# Varying a minibinder against the acetylase RimI

The target is ribosomal protein S18 acetylase RimI from Thermoactinomycetaceae.

Target sequence: MEYIFRTIKPSDAPLLQEFLYLAIYVPEGEQPPAREIVERPELSRYLENWGQPGDIGFIAELRKNSQPIGAAWFRQFSKEKPGYGFVAENIPELSIAVLPEYRRQGLGRDLLTRLIHQARLEGFPGLSLSVSKQNPAIRLYERLDFKPVRDLGDTQVMQRVF

Starting minibinder: NKVILSEEARQKKIKVAEDVFGEFAEEAKFDPEQIKTVEKMLKKFAKLKEKDEMKELFNKMVFKMLEFARENEEKARQ

Co-folded model of the target and the binder:
Amino acid sequence: MEYIFRTIKPSDAPLLQEFLYLAIYVPEGEQPPAREIVERPELSRYLENWGQPGDIGFIAELRKNSQPIGAAWFRQFSKEKPGYGFVAENIPELSIAVLPEYRRQGLGRDLLTRLIHQARLEGFPGLSLSVSKQNPAIRLYERLDFKPVRDLGDTQVMQRVF
Amino acid sequence: NKVILSEEARQKKIKVAEDVFGEFAEEAKFDPEQIKTVEKMLKKFAKLKEKDEMKELFNKMVFKMLEFARENEEKARQ
């Protein structure tokens, strides 16, 4: 499978909304939420008005037809309007999604690795995320040196310090 | 478009790029040809002064290193 990464730009907002929906963990056998859930303020803030200072992200596209197959991005939040994985205003919180048929082929690791090193290049001291405790992606985050820093019950916040 | 970095800011980005390269090369066991390829890109990176040009070349460097890491994983699996 050959793919490239390109930088997310403001005109990608509809595509980001699709990946944000896919980033919501749905346990096996459970019904996925309604699409409108990503319009709620606590979720839309992950992508709304994309292009603010500190907004960085990548879309993975198949080389053969430019089909988007995954995305990873981060954004800084505030104490007043936090994300679920908020640690501090200077620690951006990341989101990642890969289309189901392209999962478990190394794409998620490559997207996260690319995003992590961009955060390092920009001078951020770390990255955070929120993840369901039942989500198998936790093993990937652990391999990329993210550690749990807050227990939220069904979810946890993980952070990688650079 | 247009942001020329101070020398201090440039050197910080160069240090990051050097560290990232070293981590990739060690973890993925880059061979001498792979090292030479990325060192060439890093040399070009270290001469840039414009923020977006440095960002773009860094993107290409990391992507190339990911390709080399994948190639080396494949060889180890044979």

Every structure and binding outcome described here is computed, not measured.

## 1. What happens when the binder's glutamate 23 changes to threonine?

Predicted binding is much weaker. Glu23, on the binder's first helix, forms a salt bridge with the target's Arg120, whereas the short, neutral threonine makes no lasting contact. The binder's Asp19 picks up a bridge to the same arginine, but this apparently does not compensate. The starting sequence remains the working design.

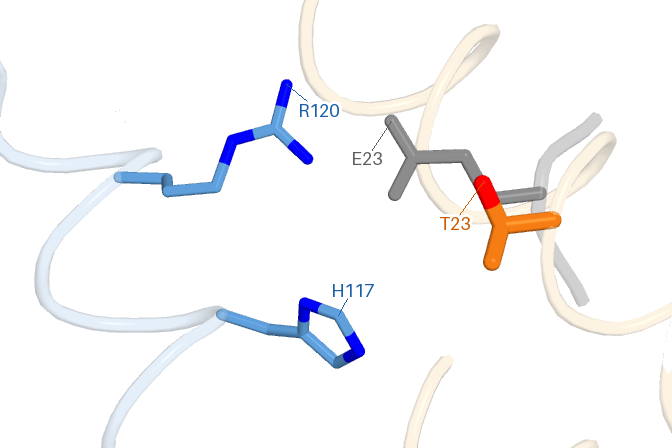
Glutamate 23 to threonine, with the old side chain in gray, the new one in orange, and the target's His117 and Arg120 in blue. Each close-up shows one of several predicted models, with close polar atoms joined by dashes; some don't hold up in repeat predictions, and the text doesn't count them.

## 2. How does glutamate 73 to glutamine fare?

This replacement comes out far behind in the prediction. Glu73, on the binder's third helix, pairs with the target's Arg109, while glutamine finds no steady partner. The two side chains are nearly the same size and shape, so the missing negative charge is the likely cause.

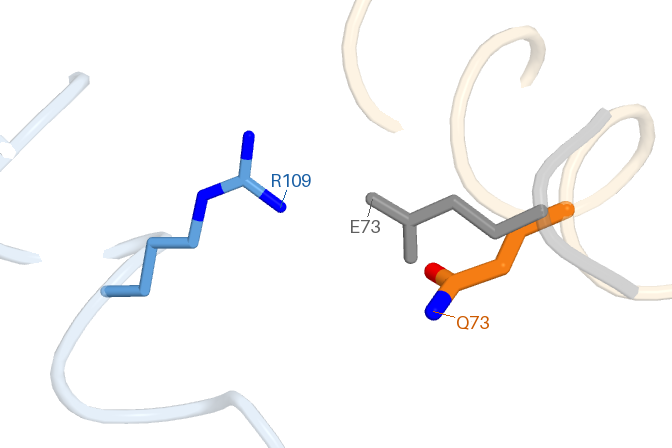
Glutamate 73 to glutamine, beside the target's Arg109.

## 3. What does aspartate 19 to histidine do?

It brings a large predicted loss. Asp19, on the binder's first helix, only grazes the target's Arg120, and histidine forms a hydrogen bond to it, so the contacts alone do not explain the result. Possibly a negative charge near this arginine helps even without close contact.

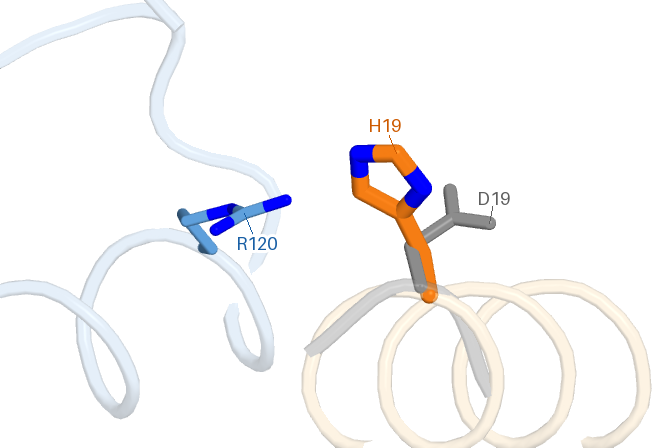
Aspartate 19 to histidine, beside the target's Arg120.

## 4. What about glutamate 23 to aspartate with phenylalanine 63 to tryptophan?

The pair is far inferior by the score. The binder's Asp23 still bridges to the target's Arg120, and Trp63, on the third helix, lies against the target's Tyr3, Ile4 and Phe5 just as phenylalanine does. These unchanged partners offer no explanation. The shorter acid or the larger ring may fit less comfortably, but this step cannot separate them.

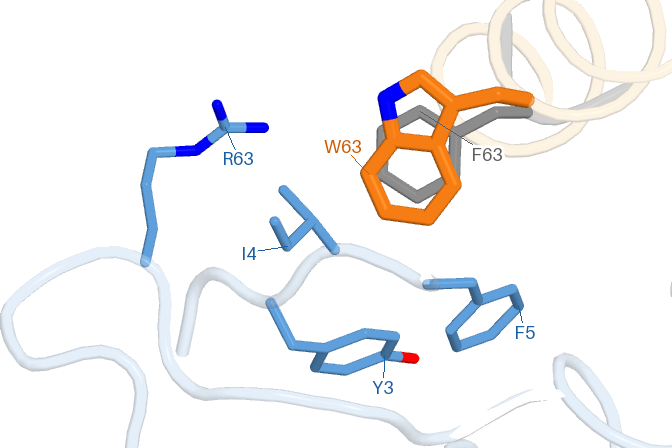
Phenylalanine 63 to tryptophan, with the target's Tyr3, Ile4, Phe5 and Arg63.

## 5. And glutamate 23 to glutamine with phenylalanine 63 to tyrosine?

Predicted binding is far weaker. The binder's neutral Gln23 gives up the salt bridge and merely brushes the target's Arg120. Tyr63 stays against the target's Ile4 and hydrogen bonds to its Arg63, but leaves its Tyr3 and Phe5. A cost for the lost charge would agree with step 1, though either replacement could be responsible.

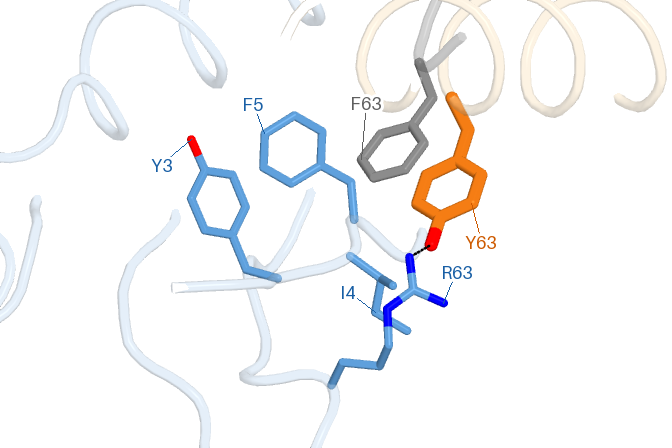
Phenylalanine 63 to tyrosine, with the target's Tyr3, Ile4, Phe5 and Arg63.

## 6. What follows from lysine 49 to glutamate?

The prediction is essentially unchanged. Position 49 sits in a binder loop, and neither side chain holds a contact with the target, which probably explains why even a charge reversal is tolerated. The working design keeps its lysine.

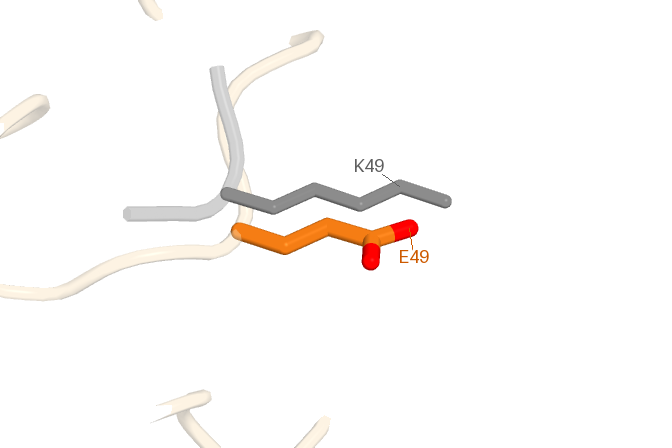
Lysine 49 to glutamate, with no target residue near enough to be drawn.

## 7. How do phenylalanine 24 to serine and asparagine 59 to tryptophan fare together?

They come out far behind in the prediction. On the binder's first helix, Phe24 rests against the target's Thr113 and His117, while the small serine only skims His117. On the third helix, Asn59 touches and hydrogen bonds to the target's Arg114. Tryptophan spreads across the target's Arg6, Thr7, Phe58 and Arg114, with a backbone hydrogen bond to the last.

Elsewhere, the binder's Phe63 loses the target's Phe5, and the binder's Arg70 settles against the target's Tyr3. The tryptophan's broad footprint does not rescue the pair, and the cost cannot be assigned to either replacement alone.

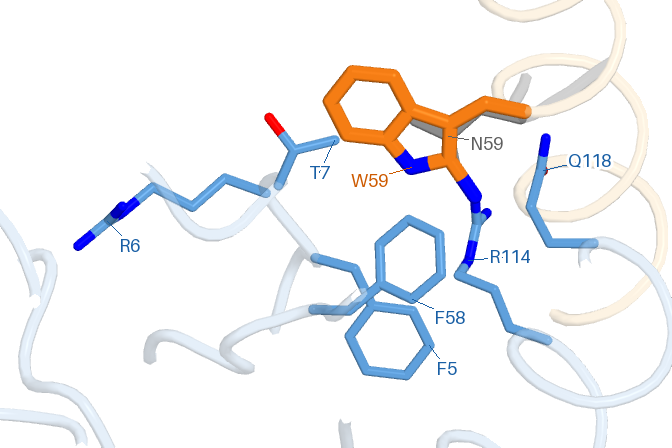
Asparagine 59 to tryptophan, among the target's Phe5, Arg6, Thr7, Phe58, Arg114 and Gln118.

## 8. What is the effect of changing the binder's phenylalanine 58 to methionine?

The result is a large predicted loss. Phe58 extends from the third helix onto the target's His117 and Leu121. With methionine, the binder cannot be placed reliably, so there are no new contacts to interpret. A flexible chain may be a poor substitute for a flat, rigid ring on this patch.

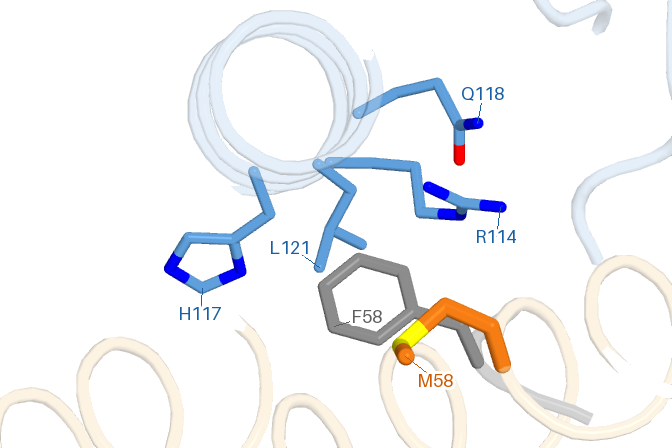
Phenylalanine 58 to methionine, with the target's Arg114, His117, Gln118 and Leu121.

## 9. Where does valine 20 to asparagine rank?

By the score, it is far inferior to the working design. Val20, on the binder's first helix, sits against the target's His117, and the asparagine variant has no trustworthy bound arrangement. Putting a polar amide where a nonpolar group meets the histidine ring plausibly spoils the packing.

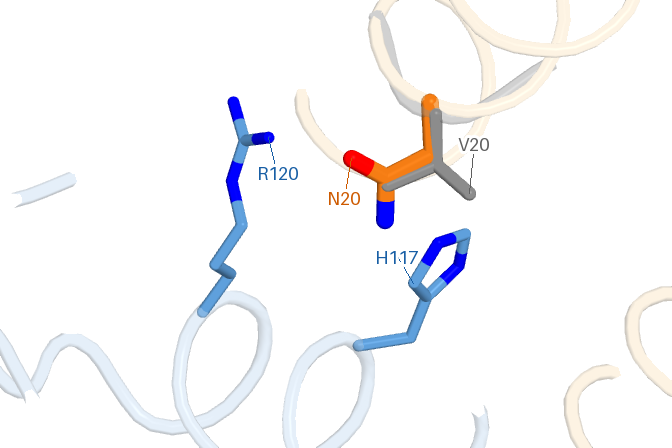
Valine 20 to asparagine, with the target's His117 and Arg120.

## 10. How does phenylalanine 58 to leucine compare?

Predicted binding is much weaker. Where the binder's Phe58 covers the target's His117 and Leu121, leucine leaves the whole placement uncertain, as methionine does. Both substitutes are hydrophobic, which suggests that this position also needs the size or flat face of the aromatic ring.

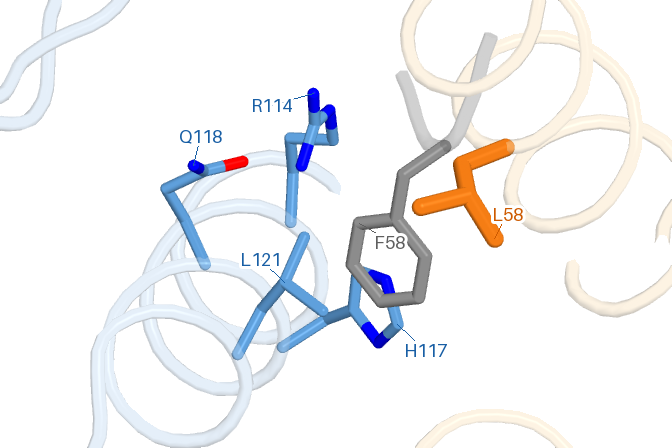
Phenylalanine 58 to leucine, with the target's Arg114, His117, Gln118 and Leu121.

## 11. What happens with arginine 70 to proline?

The variant falls far behind in the prediction. Arg70, on the binder's third helix, hydrogen bonds to the target's Tyr3 and forms a salt bridge with its Asp110. Proline does neither. The binder also shifts, parting its Phe63 from the target's Ile4 and its Glu73 from the target's Arg109. Proline lacks the backbone amide hydrogen that helices rely on, so distortion may add to the cost.

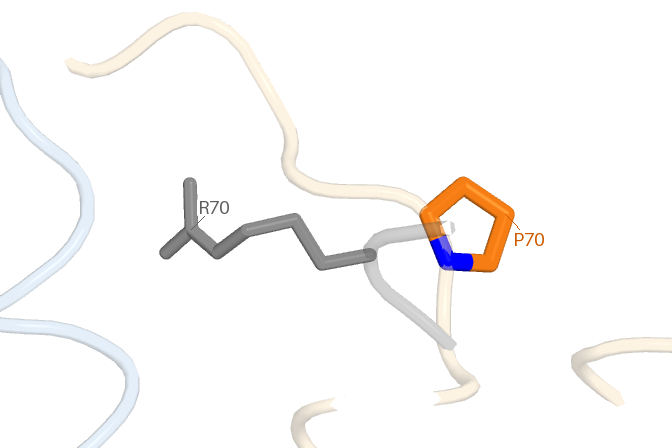
Arginine 70 to proline, with the old binder overlaid on the new pose and no target residue close enough to draw.

## 12. What comes of lysine 55 to arginine with leucine 66 to isoleucine?

Predicted binding is stronger, and both third-helix replacements enter the working design. The binder's Lys55 leans on the target's Gln118, whereas arginine forms a salt bridge with its Glu122. Leu66 touches the target's Asp110 and Thr113, and isoleucine retains only Asp110 in this model. The new charge pair is an appealing explanation, but neither replacement is tested alone.

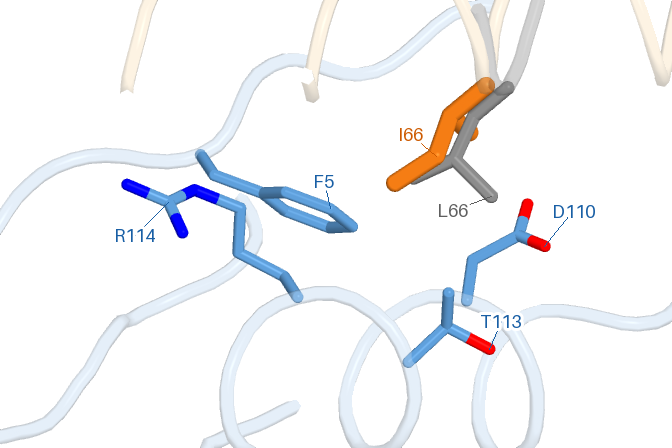
Leucine 66 to isoleucine, with the target's Phe5, Asp110, Thr113 and Arg114.

## 13. What does phenylalanine 63 to aspartate do?

It gives a predicted gain and is carried forward. In the working design, the binder's Phe63 lies against the target's Ile4 and Phe5. Aspartate instead forms a salt bridge with the target's Arg114, which loses its hydrogen bond to the binder's Asn59. Pairing that arginine with an acid appears to be worth more than the ring's packing and the neutral hydrogen bond together.

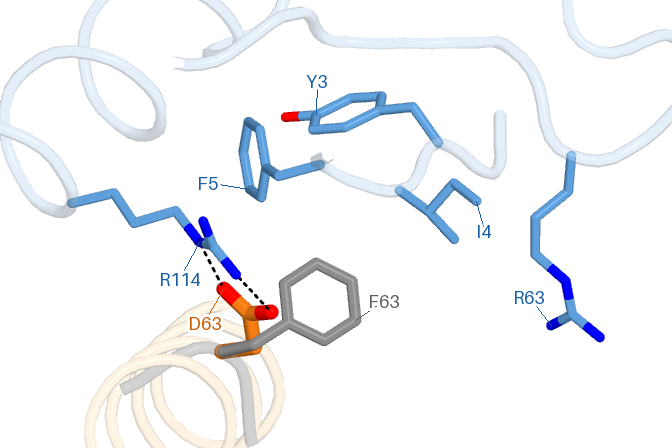
Phenylalanine 63 to aspartate, with the target's Tyr3, Ile4, Phe5, Arg63 and Arg114.

## 14. How does phenylalanine 24 to leucine fare?

It comes out about level in the prediction, so Phe24 stays. Leucine makes only glancing contact with the target's Thr113 and His117, where the ring sits closely. Meanwhile, the binder's Asn59 regains its hydrogen bond to the target's Arg114, Asp63 presses against that arginine, and Ile66 reaches the target's Phe5. These adjustments may offset the looser fit, or the ring may simply contribute little.

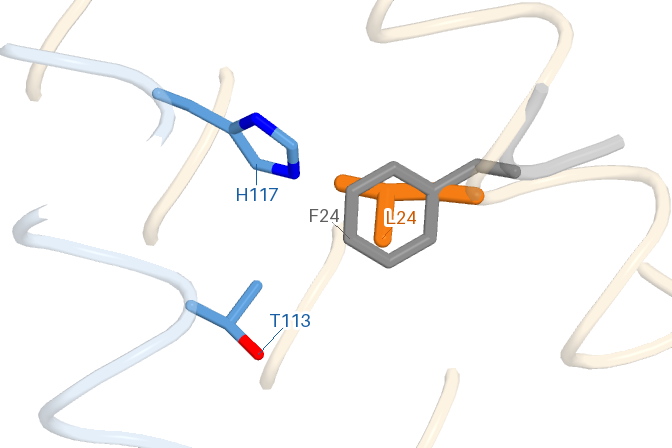
Phenylalanine 24 to leucine, beside the target's Thr113 and His117.

## 15. What about lysine 13 to histidine with phenylalanine 24 to valine?

This combination is inferior by the score. Lys13, on the binder's first helix, lies along the target's Leu121 and hydrogen bonds to its backbone; histidine keeps only the packing. Val24 loses the target's Thr113 and hardly reaches its His117. The binder's Asn59 recovers its hydrogen bond to the target's Arg114, apparently without making up the difference. Either replacement, or both, could carry the cost.

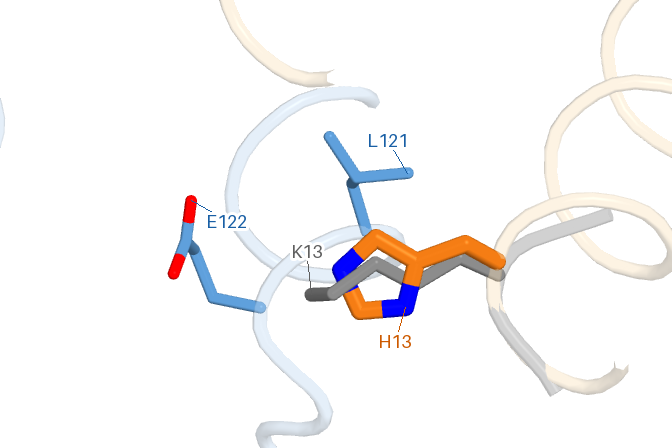
Lysine 13 to histidine, beside the target's Leu121 and Glu122.

## 16. What is the effect of asparagine 59 to glycine?

Glycine comes out ahead in the prediction and joins the working design. The binder's Asn59 rests on the target's Arg114, though it has had no hydrogen bond there since step 13. Glycine scarcely meets the arginine, while the binder's Ile66 gains contact with it. Removing the side chain may give Arg114 room to settle against the binder's Asp63 and Ile66, enough to outweigh glycine's usual cost in a helix.

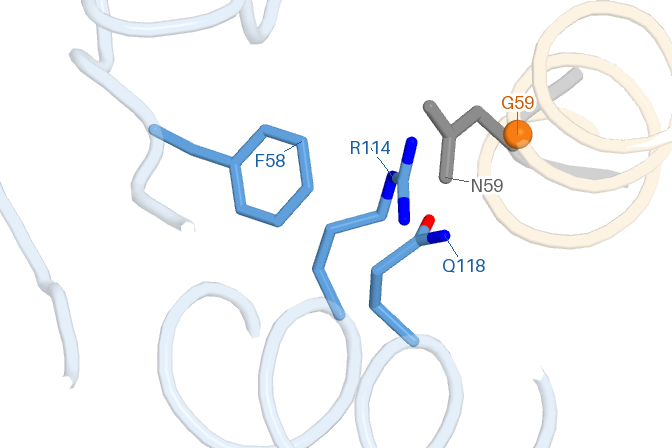
Asparagine 59 to glycine, with the target's Phe58, Arg114 and Gln118.

## 17. Where does valine 20 to proline rank?

Its predicted binding is far weaker. The binder's Val20 now nestles against the target's His117 and Arg120, and the proline variant trades this for a backbone hydrogen bond to His117. The binder's Glu23 gains contact with His117 and a salt bridge to the target's Arg160, while its Glu67 pairs with the target's Arg63. Lost packing and a strained first helix plausibly outweigh these additions.

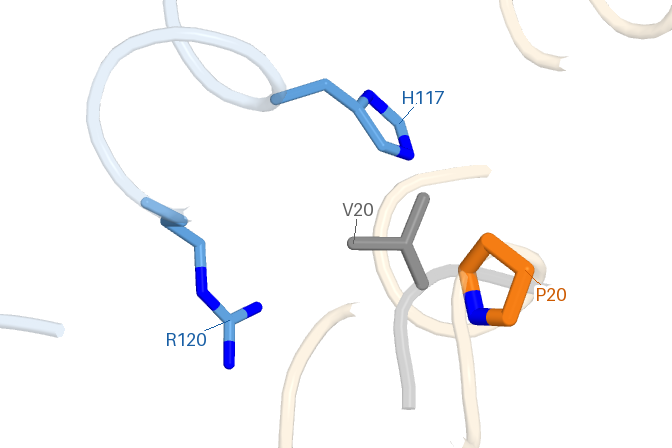
Valine 20 to proline, with the target's His117 and Arg120.

## 18. What follows from lysine 13 to tyrosine?

The two designs are roughly tied by the score, and lysine is retained. Tyrosine stays against the target's Leu121 but drops the hydrogen bond to its backbone, while the binder's Arg55 gains contact with the same leucine. That hydrogen bond therefore seems dispensable, at least with this added packing, which cautions against blaming step 15 on its loss.

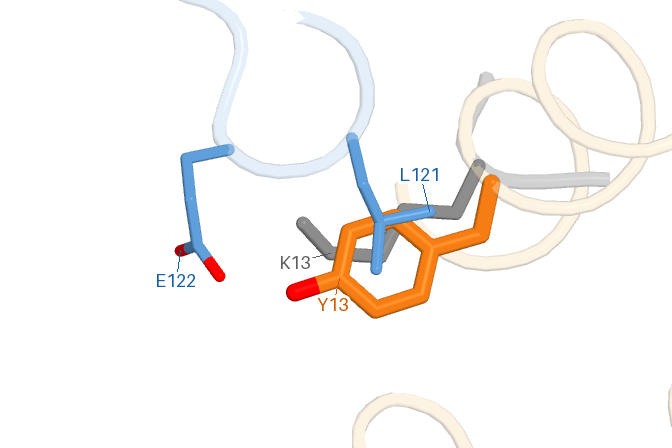
Lysine 13 to tyrosine, beside the target's Leu121 and Glu122.

## 19. What happens with isoleucine 66 to tyrosine?

A large predicted loss follows. The binder's Ile66 fits against the target's Asp110, Thr113 and Arg114, whereas tyrosine just brushes Asp110. The binder's Phe24 also loses the target's Thr113, and its Val62 loses the target's Arg114 and His117. The long ring is probably too bulky here and holds neighboring side chains away from the surface.

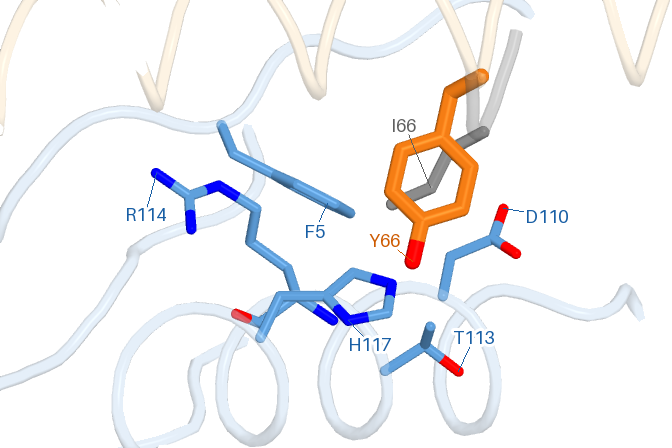
Isoleucine 66 to tyrosine, with the target's Phe5, Asp110, Thr113, Arg114 and His117.

## What does RimI want from a binder?

The best design overall is the working design from step 16. It carries lysine 55 to arginine, asparagine 59 to glycine, phenylalanine 63 to aspartate and leucine 66 to isoleucine. Its predicted binding is far stronger than that of the start, and its interface is modelled with confidence.

Final minibinder: NKVILSEEARQKKIKVAEDVFGEFAEEAKFDPEQIKTVEKMLKKFAKLKEKDEMRELFGKMVDKMIEFARENEEKARQ

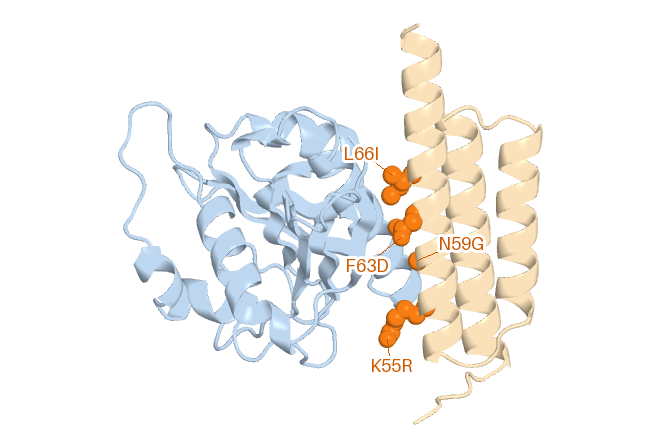
The whole final complex, with the target in pale blue, the binder in pale orange, and side chains that differ from the start as orange spheres.

The predictions favor a nonpolar center, formed by the binder's first and third helices, laid over the target's helical surface around His117 and Leu121. Aromatic Phe58 and small, nonpolar Val20 have the clearest support, since every replacement tried there brings a large predicted loss. The binder's Val16 and Val62 share this surface but are never varied. Position 66 suits a branched aliphatic side chain. There is more freedom at position 24, which accepts phenylalanine or leucine, and at position 13, which accepts lysine or tyrosine.

Around that center, the predictions favor complementary charges. The binder's Glu23, Asp63 and Glu73 meet the target's Arg120, Arg114 and Arg109, respectively. Its Arg70 and Arg55 meet the target's Asp110 and Glu122, although Arg55 is only tested together with Ile66. Once Asp63 is present, glycine is preferred to asparagine at binder position 59.

The predictions argue against removing the binder's acids at 19, 23 or 73, placing proline in either contact helix, trading the ring at 58 for a nonaromatic chain, or crowding position 66 with tyrosine. Extra contacts alone do not ensure a predicted gain: the favored designs keep the central packing intact while matching the charges around it.